Mutating a minibinder against a GGDEF domain-containing protein

A lone tyrosine, set among charged residues on a helix, marks this site on a GGDEF domain-containing protein from Nocardiaceae. All structures and changes in binding described here are computed predictions, not laboratory measurements.

Target: MTETIPAPTALSALATFDAASAAVVTYLDSVVPATAWAVTRVVDDNQIYLRANDNALGIDTGLVVGWGPSLCRKMIDGEIPSVVADIEQSGLPPIGVPGHDPVRSYIGVPIRRADGSLFGTMCGYGSRPHSEDLPAAMPALLELLSGLLTTVYETDHARANAERSAELARHDAETDPLTGLVNRRGWNRVLEPEGVRWKTFADPGAVIVVDLDGMKQVNDLHGHAAGDRVIRRAADLLREWAHDADVVARLGGDEFGILVFDRPSSDVETMLDDLSSSAARAHVPMSVGWSTLTEAGSIEASWSVADENMYVSKRRSATRSGVDIHPTPGRHQRAHLGGR

Starting binder: MELVLKLENGEEVHLRIRRKEDHVVVNVVRNPFVVAPLFRITAFREEDEDGEPYVEMRTVPLDGSPDVPNIIDSVEASEEFREKLNEEVLKLDR

The two are predicted to dock like this:
């Protein structure tokens, strides 16, 4: 009689971070059912639900919520323990997604990177108070799983970064001939896989949009060749300013886009201060708008927010200088102030 | 600050209104748990040709759900929203 030893197909299926996260929440659901299990990332004071099981609590994969008011933040800061058996008995405010079962119980542990920095949380939200059915070893199990997930993250993230670098190196045909930057077509082709990468990892980063001020006036007064020289100077400045891994593109005319990877919003703010100083020294006046990758729930929406913020900046600059602004896309309304 | 509007269909939306230096930003979300807005309204204090003050608004959809255009219409038409927005825009210095 031969004993069959099953191949560890579940282990091979865990090679990517997304697959491993999905397997973890599926496993935890089988152990403690009727619970919303999730793997989350914390970036820029937001909590991103990278993976969640099917649940009745409305806590879905892709959900982005504020970190500050979250139960997970309170657990990390020691305001509540890893296990809150009954939220109604704990003095915590009522918590839940409208139209779904309220949250009645909680379990969570941090997910930390090797340097000790917080990546996110592994957490569960119950629609009922925890009973004696919750295994006593559950927090220790979650800590073990979080350590394994972090290991998978580091490997899969490194692979995804290498893939990004290879993709960027292959696309000479998507280069703007005036500036040598990525063109609009190349920019659009970068956004789709970066959207997928963000949904997988929720790494910190930003979208930045730049528009050159006064280009109509330059072209009108000094000809298009002079305008082209200003555009080339702006492109050179942006290329020198950005990090090698960032994407710098000319989107058309006098507009540029930058994707910044693997930096929190505070670092991006420093980068933007540096850009402002360099643009002033180079006499390349520009209007800048930006958004974190997490602000609007998708990279496309984050680009729209960056574009709107750039419009606000351009409007402010034109008011000071008296330069006309042509309307940008968007819904526009006018209403008188001073009610009665 | 936050404002809750009840729409004609009985749904509620939450408006997160923040006054900046020279404009007001309104992020409209389906519920207070969610950060990602359905759309954003940016409002400015302006003067017409006669020097009369008015509010200029720009609305940018951010969520692709098919009901978002109707929600935009409802929020923009709300007297409660318009009164509160006017209050915040009047507090802008210029």
């Amino acid at each position: 009689m031969t004993e069959t030893i099953p191949a560890p197909t579940a282990l091979s299926a865990l090679a990517t971070f997304d697959a491993a996260s999905a397997a973890v929440v599926t496993y935890l659901d089988s152990v403690v059912p009727a619970t919303a299990w999730a793997v989350t990332r914390v970036v820029d004071d937001n909590q991103i639900y990278l993976r969640a099981n099917d649940n009745a609590l409305g806590i879905d994969t892709g959900l982005v919520v504020g970190w500050g008011p979250s139960l997970c933040r309170k657990m990390i800061d020691g305001e509540i323990p890893s296990v809150v058996a009954d939220i109604e008995q704990s003095g915590l405010p009522p918590i839940g997604v409208p139209g779904h079962d309220p949250v009645r119980s909680y379990i969570g542990v941090p997910i930390r990177r090797a340097d000790g920095s917080l990546f996110g949380t592994m957490c569960g939200y119950g629609s009922r108070p925890h009973s004696e059915d919750l295994p006593a070893a559950m927090p220790a199990l979650l800590e073990l799983l979080s350590g394994l997930l972090t290991t998978v993250y580091e490997t899969d993230h490194a692979r995804a970064n290498a893939e990004r670098s290879a993709e960027l190196a292959r696309h000479d045909a998507e280069t703007d001939p005036l500036t040598g930057l990525v063109n609009r077509r190349g920019w659009n082709r970068v956004l789709e896989p970066e959207g997928v990468r963000w949904k997988t990892f929720a790494d910190p980063g930003a979208v930045i949009v730049v528009d050159l001020d006064g280009m109509k006036q330059v072209n009108d007064l000094h000809g298009h060749a002079a305008g082209d020289r200003v555009i080339r100077r702006a492109a050179d400045l942006l290329r020198e300013w950005a990090h090698d891994a960032d994407v710098v593109a000319r989107l058309g005319g006098d507009e540029f886009g930058i994707l910044v990877f693997d930096r929190p919003s505070s670092d991006v703010e420093t980068m933007l201060d540096d850009l402002s100083s360099s643009a002033a020294r180079a006499h390349v006046p520009m209007s800048v708008g930006w958004s974190t990758l997490t602000e609007a729930g998708s990279i496309e929406a984050s680009w729209s927010v960056a574009d709107e913020n750039m419009y606000v900046s351009k409007r402010r600059s034109a008011t000071r200088s008296g330069v006309d602004i042509h309307p940008t896309p968007g819904r526009h309304q006018r209403a008188h102030l001073g009610g009665r | 600050m936050e404002l809750v509007l009840k729409l004609e269909n009985g749904e509620e939306v939450h408006l997160r209104i923040r006054r900046k230096e020279d404009h007001v930003v309104v992020n409209v979300v389906r519920n207070p748990f969610v950060v990602a807005p359905l759309f954003r309204i940016t409002a400015f204090r302006e003067e017409d040709e006669d020097g009369e003050p008015y509010v200029e608004m720009r609305t940018v959809p951010l969520d692709g759900s098919p009901d978002v255009p109707n929600i935009i219409d409802s929020v923009e038409a709300s007297e409660e929203f318009r009164e509160k927005l006017n209050e915040e825009v009047l507090k802008l210095d210029r």

The 94-residue binder pairs its fifth strand with target residues 331–337, lays its sheet against the helix bearing Tyr311, and extends a loop toward target Val64 and Val97. Each mutant is made from and compared with the reference, the best design so far.

1. What do Tyr54Gln in strand 5 and Glu76Ile in helix 1 do? Predicted binding stays about level, and the reference stands. Gln54 gives up tyrosine's contact with target His336 but adds a hydrogen bond to Arg334. Ile76 trades a salt bridge to target Arg331 and a hydrogen bond to Gln333 for packing against Gln333.

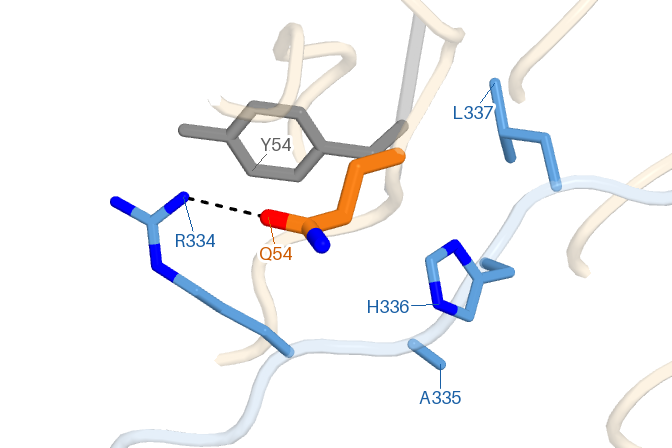
Tyr54Gln is shown with the old side chain gray, the new one orange, and target Arg334, Ala335, His336 and Leu337 blue. The close-ups each come from a single predicted structure, whose polar contacts are dashed; only those that persist from model to model count as bonds in the text.

2. How do the loop mutations Phe33Leu and Gly64Lys fare? This mutant is a better predicted binder and becomes the reference. Leucine rests against target Val97, as phenylalanine does, while binder position 64 makes no lasting target contact either way. The contacts do not explain the gain, and neither mutation can be credited alone.

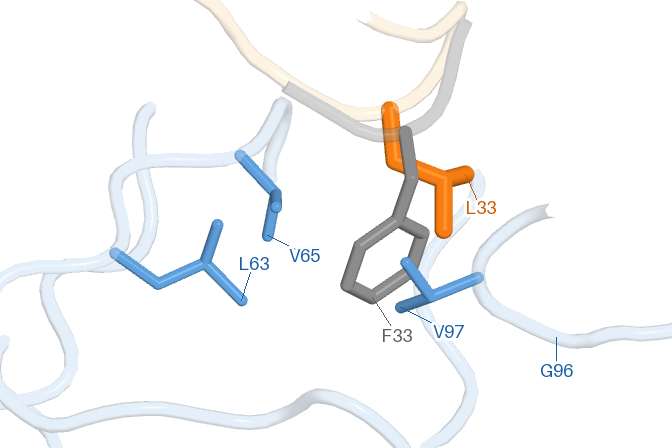
Phe33Leu appears with target Leu63, Val65, Gly96 and Val97.

3. What follows from Arg40Met in strand 4? A large predicted gain makes this the new reference. Arginine's hydrogen bond to target Asn309 gives way to methionine packing against Val305 and Glu308. Binder Thr42 and Val60 also gain packing against target Glu308 and Ser304, respectively. A flexible, nonpolar side chain probably lets the sheet settle more snugly onto the helix.

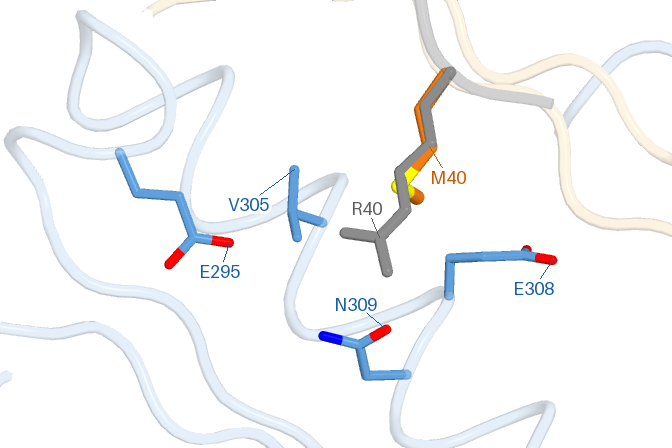
Arg40Met is shown with target Glu295, Val305, Glu308 and Asn309.

4. What about Met57Tyr in strand 5? Predicted binding hardly changes, so methionine stays. Tyrosine keeps the backbone hydrogen bond and packing with target Gln333 and adds another hydrogen bond to it. The backbone pairing may matter more here than the side chain.

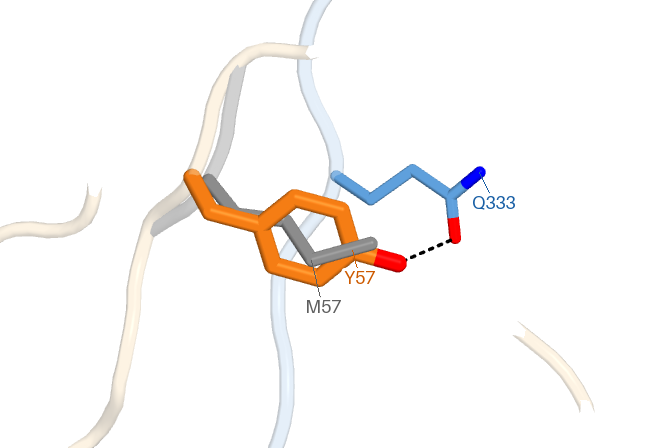
Met57Tyr is drawn beside target Gln333.

5. How do Asp22Asn in a loop and Val89Arg in helix 2 compare? The mutant is a poorer predicted binder and is dropped. Neutral Asn22 still touches target Arg316 but loses the salt bridge. Arg89 leaves target Leu337 to hydrogen-bond with the Gly338 backbone. Binder Leu90 also loses Leu337, and Glu76 its bond to target Gln333. Lost charge pairing, lost nonpolar packing or both could be responsible.

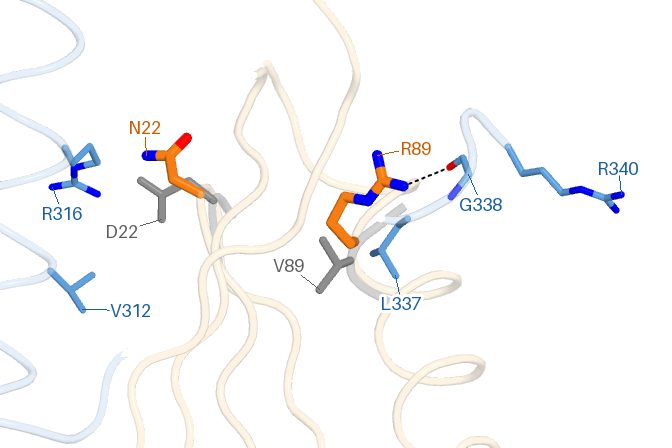
Asp22Asn and Val89Arg appear with target Arg316, Leu337 and Gly338.

6. What comes of Leu33Met and Leu62Phe, both in loops? The predicted loss is large, and neither is kept. Met33 loses target Val97 and only grazes residues 64–66. Phe62 retains target Ala301 and Val305 and, like binder Ala36, gains Ala296. Meanwhile binder Met40, Glu56 and Arg58 lose packing against target Val305, His332 and Thr328, respectively. The bulkier ring may displace the sheet, though its effect is not isolated.

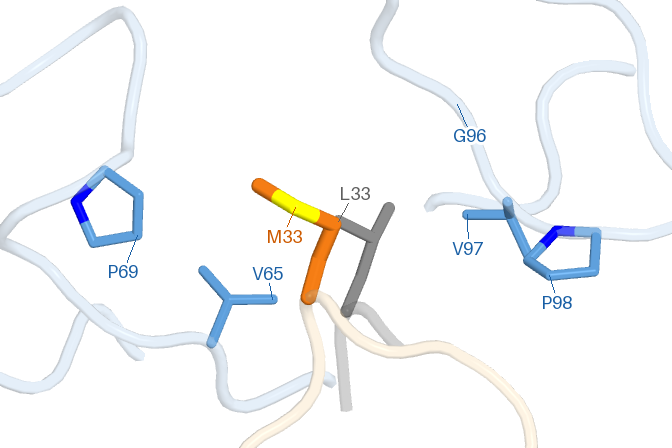
Leu33Met is shown with target Val65, Val97 and Pro98.

7. What happens with Val35Tyr in a loop and Tyr54Asn in strand 5? They give a far poorer predicted binder, so the reference holds. Tyr35 keeps target Asn46 and the backbone bond to Val64 but loses Val65. Asn54 merely brushes target His336, whereas tyrosine lies against both it and Arg334. Binder Asn31 and Arg58 also lose packing against target Pro98 and Thr328, respectively. Either extra bulk at 35 or a short side chain at 54 could loosen the fit.

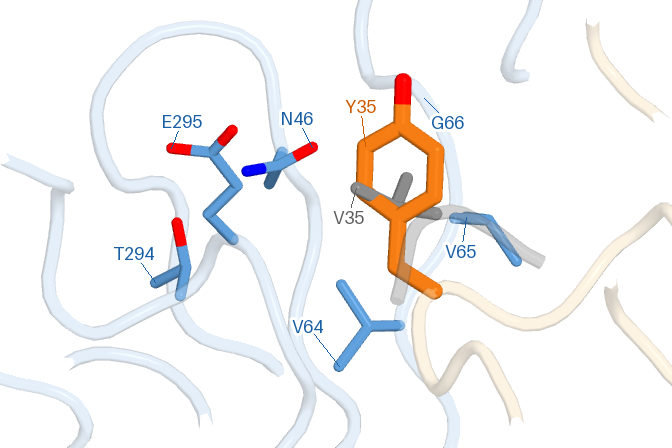
Val35Tyr is drawn with target Asn46, Val64, Val65 and Glu295.

8. How does Glu76Leu in helix 1 fare? It brings no clear predicted gain or loss and is set aside. Leucine scarcely reaches target Arg331 and Gln333, so glutamate's salt bridge and hydrogen bond to them seem dispensable.

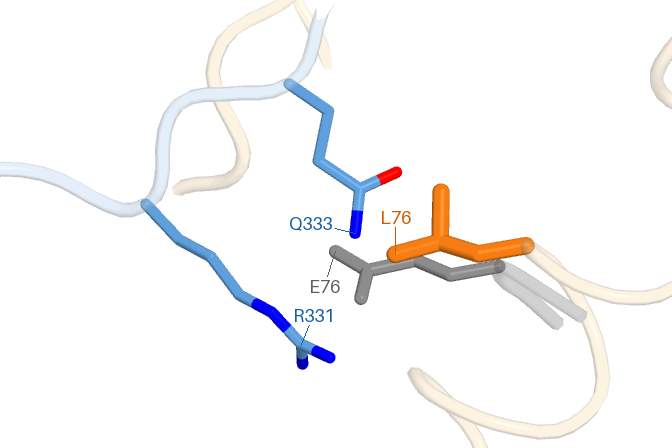
Glu76Leu appears beside target Arg331 and Gln333.

9. What does Glu46Asp in strand 4 change? Predicted binding is much the same, and glutamate remains. Both acids form a salt bridge with target Arg315, whose long, flexible side chain can probably accommodate the shorter partner.

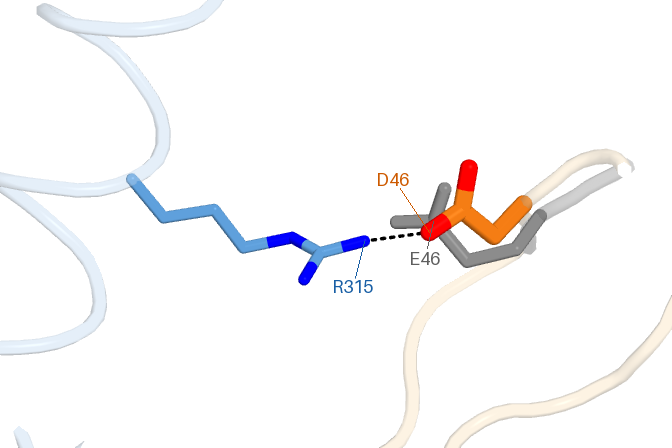
Glu46Asp is shown beside target Arg315.

10. And Pro53Gln in strand 5? This mutant is a comparable predicted binder and is not adopted. Glutamine preserves both the packing and the backbone hydrogen bond with target Leu337, suggesting that proline's ring is unnecessary.

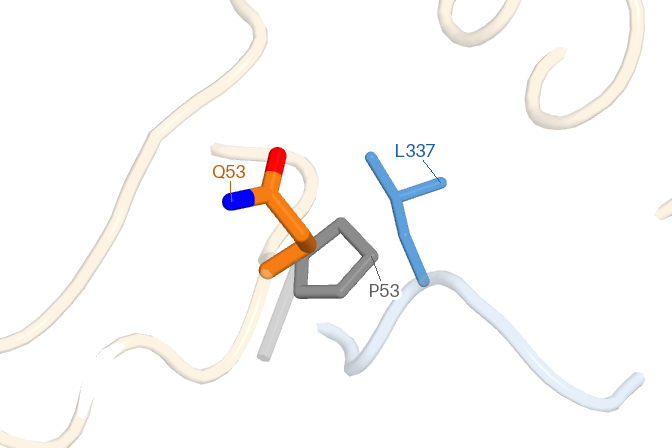
Pro53Gln is drawn with target Leu337.

11. What do Arg58Phe in strand 5 and Leu62Asp in a loop bring? A large predicted loss rules out the pair. In the reference, Arg58 forms a salt bridge with target Glu308, lies against Tyr311 and hydrogen-bonds to Thr328 and the Pro329 backbone. Binder Leu62 covers target Ala301 and Val305. The mutant cannot be placed reliably, so its contacts are unknown. Phenylalanine cannot supply arginine's polar bonds, and aspartate would bring charge to a nonpolar patch, so either could contribute.

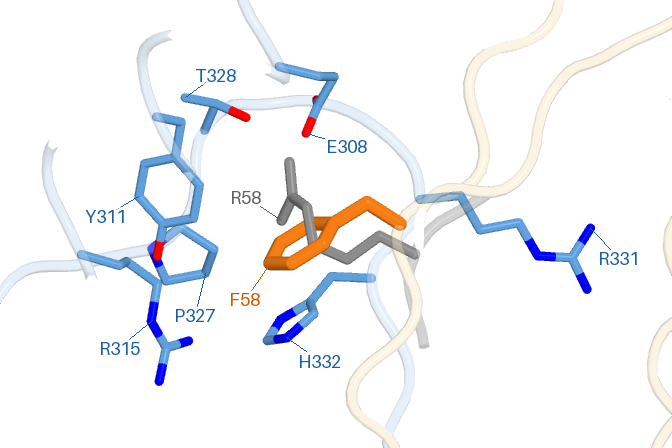
Arg58Phe appears with target Glu308, Tyr311, Arg315 and Thr328.

12. What is the effect of Glu56His in strand 5? Predicted binding barely moves, leaving the reference in place. Histidine hydrogen-bonds to target His332 but lacks the salt bridge to Arg315, and binder Arg58 loses some contact with target Thr328. New packing of binder Glu46 against target Arg315, and Glu76 against Arg331, may compensate.

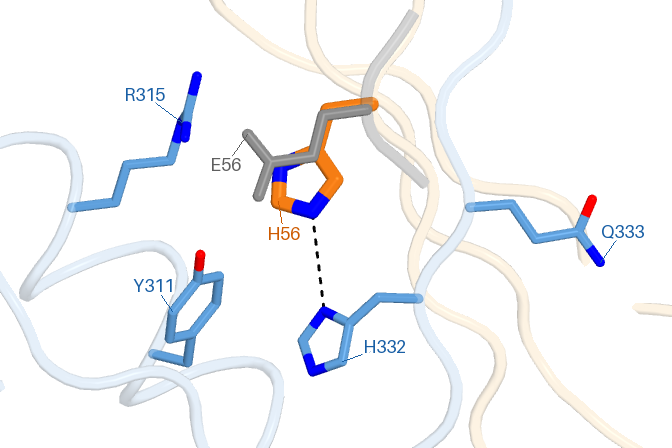
Glu56His is shown with target Tyr311, Arg315, His332 and Gln333.

13. How does Glu56Asp compare? It is about as good a predicted binder as the reference, which stays. Aspartate keeps the salt bridge to target Arg315 but loses His332, while binder Phe44 and Thr59 lose packing against target Tyr311 and Arg331, respectively. Apparently position 56 can spare either partner.

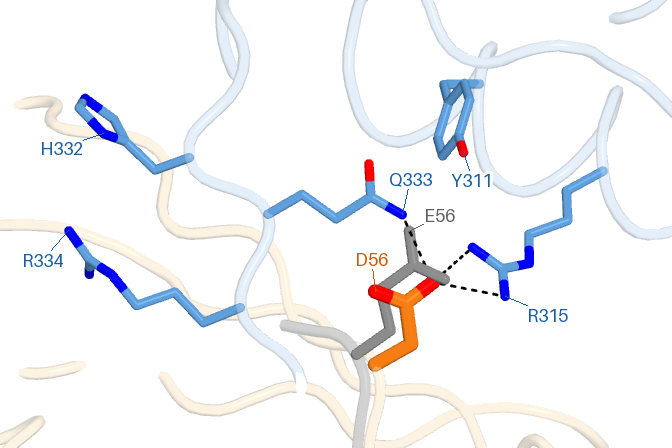
Glu56Asp is drawn with target Tyr311, Arg315 and His332.

14. What results from Pro37Thr in a loop and Pro69Lys in helix 1? The mutant is a far poorer predicted binder and is discarded. Before and after, position 37 only skims target Glu295, and position 69 Arg331, so their own contacts offer no explanation. Elsewhere, binder Leu33 loses target Val97, and Arg58 loses packing against target Glu308 and Thr328. Proline restricts the backbone, so one or both may hold the binder in shape.

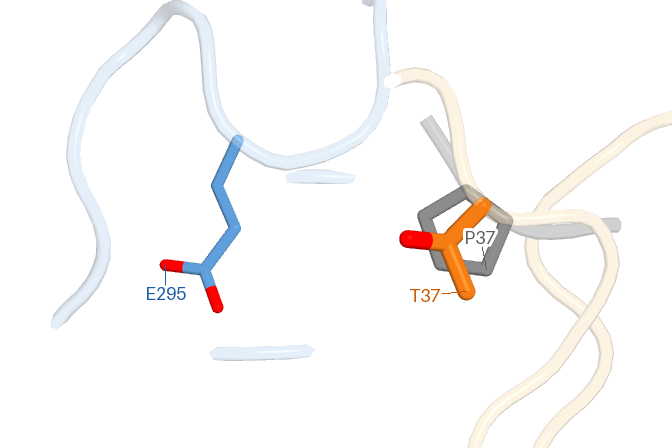
Pro37Thr appears beside target Glu295.

15. What about Glu76Gln in helix 1? Predicted binding is essentially unchanged, and glutamate is retained. The neutral amide loses the salt bridge to target Arg331 and hardly meets Gln333. As with leucine, the charge seems optional, perhaps because binder Asp73 also pairs with Arg331.

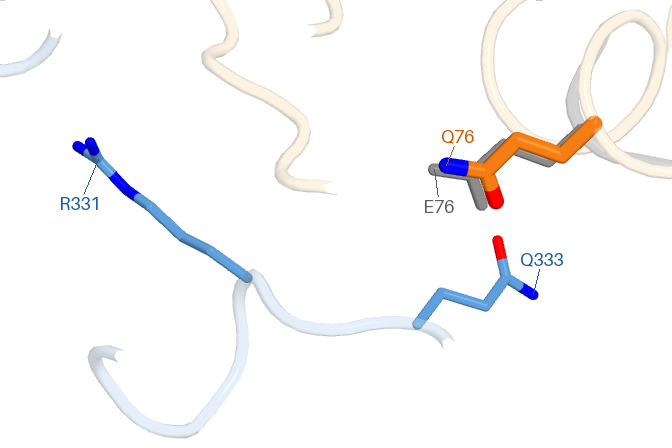
Glu76Gln is shown with target Arg331 and Gln333.

16. How does the loop mutation Ala36Pro fare? It yields a predicted gain and becomes the reference. Alanine only grazes target Glu295, Ala296 and Gly297, whereas proline nestles against Val64, Ala296 and Gly297. Its ring probably fills a small gap and may stiffen the loop.

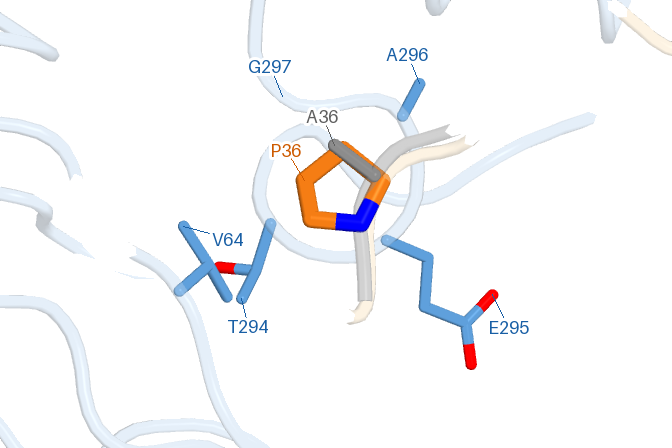
Ala36Pro is drawn with target Val64, Glu295, Ala296 and Gly297.

The best design carries Phe33Leu, Ala36Pro, Arg40Met and Gly64Lys. It is a far better predicted binder than the start, with a confidently modelled interface.

Final binder: MELVLKLENGEEVHLRIRRKEDHVVVNVVRNPLVVPPLFMITAFREEDEDGEPYVEMRTVPLDKSPDVPNIIDSVEASEEFREKLNEEVLKLDR

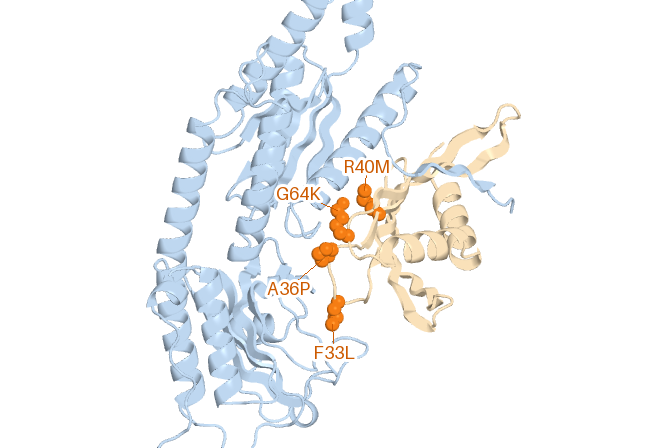
The whole final complex shows the target in pale blue, the binder in pale orange, and side chains that differ from the start as orange spheres.

The predictions favor a binder that pairs its backbone with the target strand through positions 55, 57 and 59 and covers the target helix around Val305 with nonpolar side chains. Methionine at 40 has the clearest support, followed by proline at 36 beside target Val64. Evidence from paired mutations also favors keeping arginine at 58, leucines at 33 and 62, valines at 35 and 89, and an acid at 22. Binder positions 46, 53, 56, 57 and 76 tolerate the substitutions tried. The changes to avoid, each seen only alongside another mutation, are bulk at 35, bulk or charge at 62, asparagine at 54, and removal of the prolines at 37 and 69.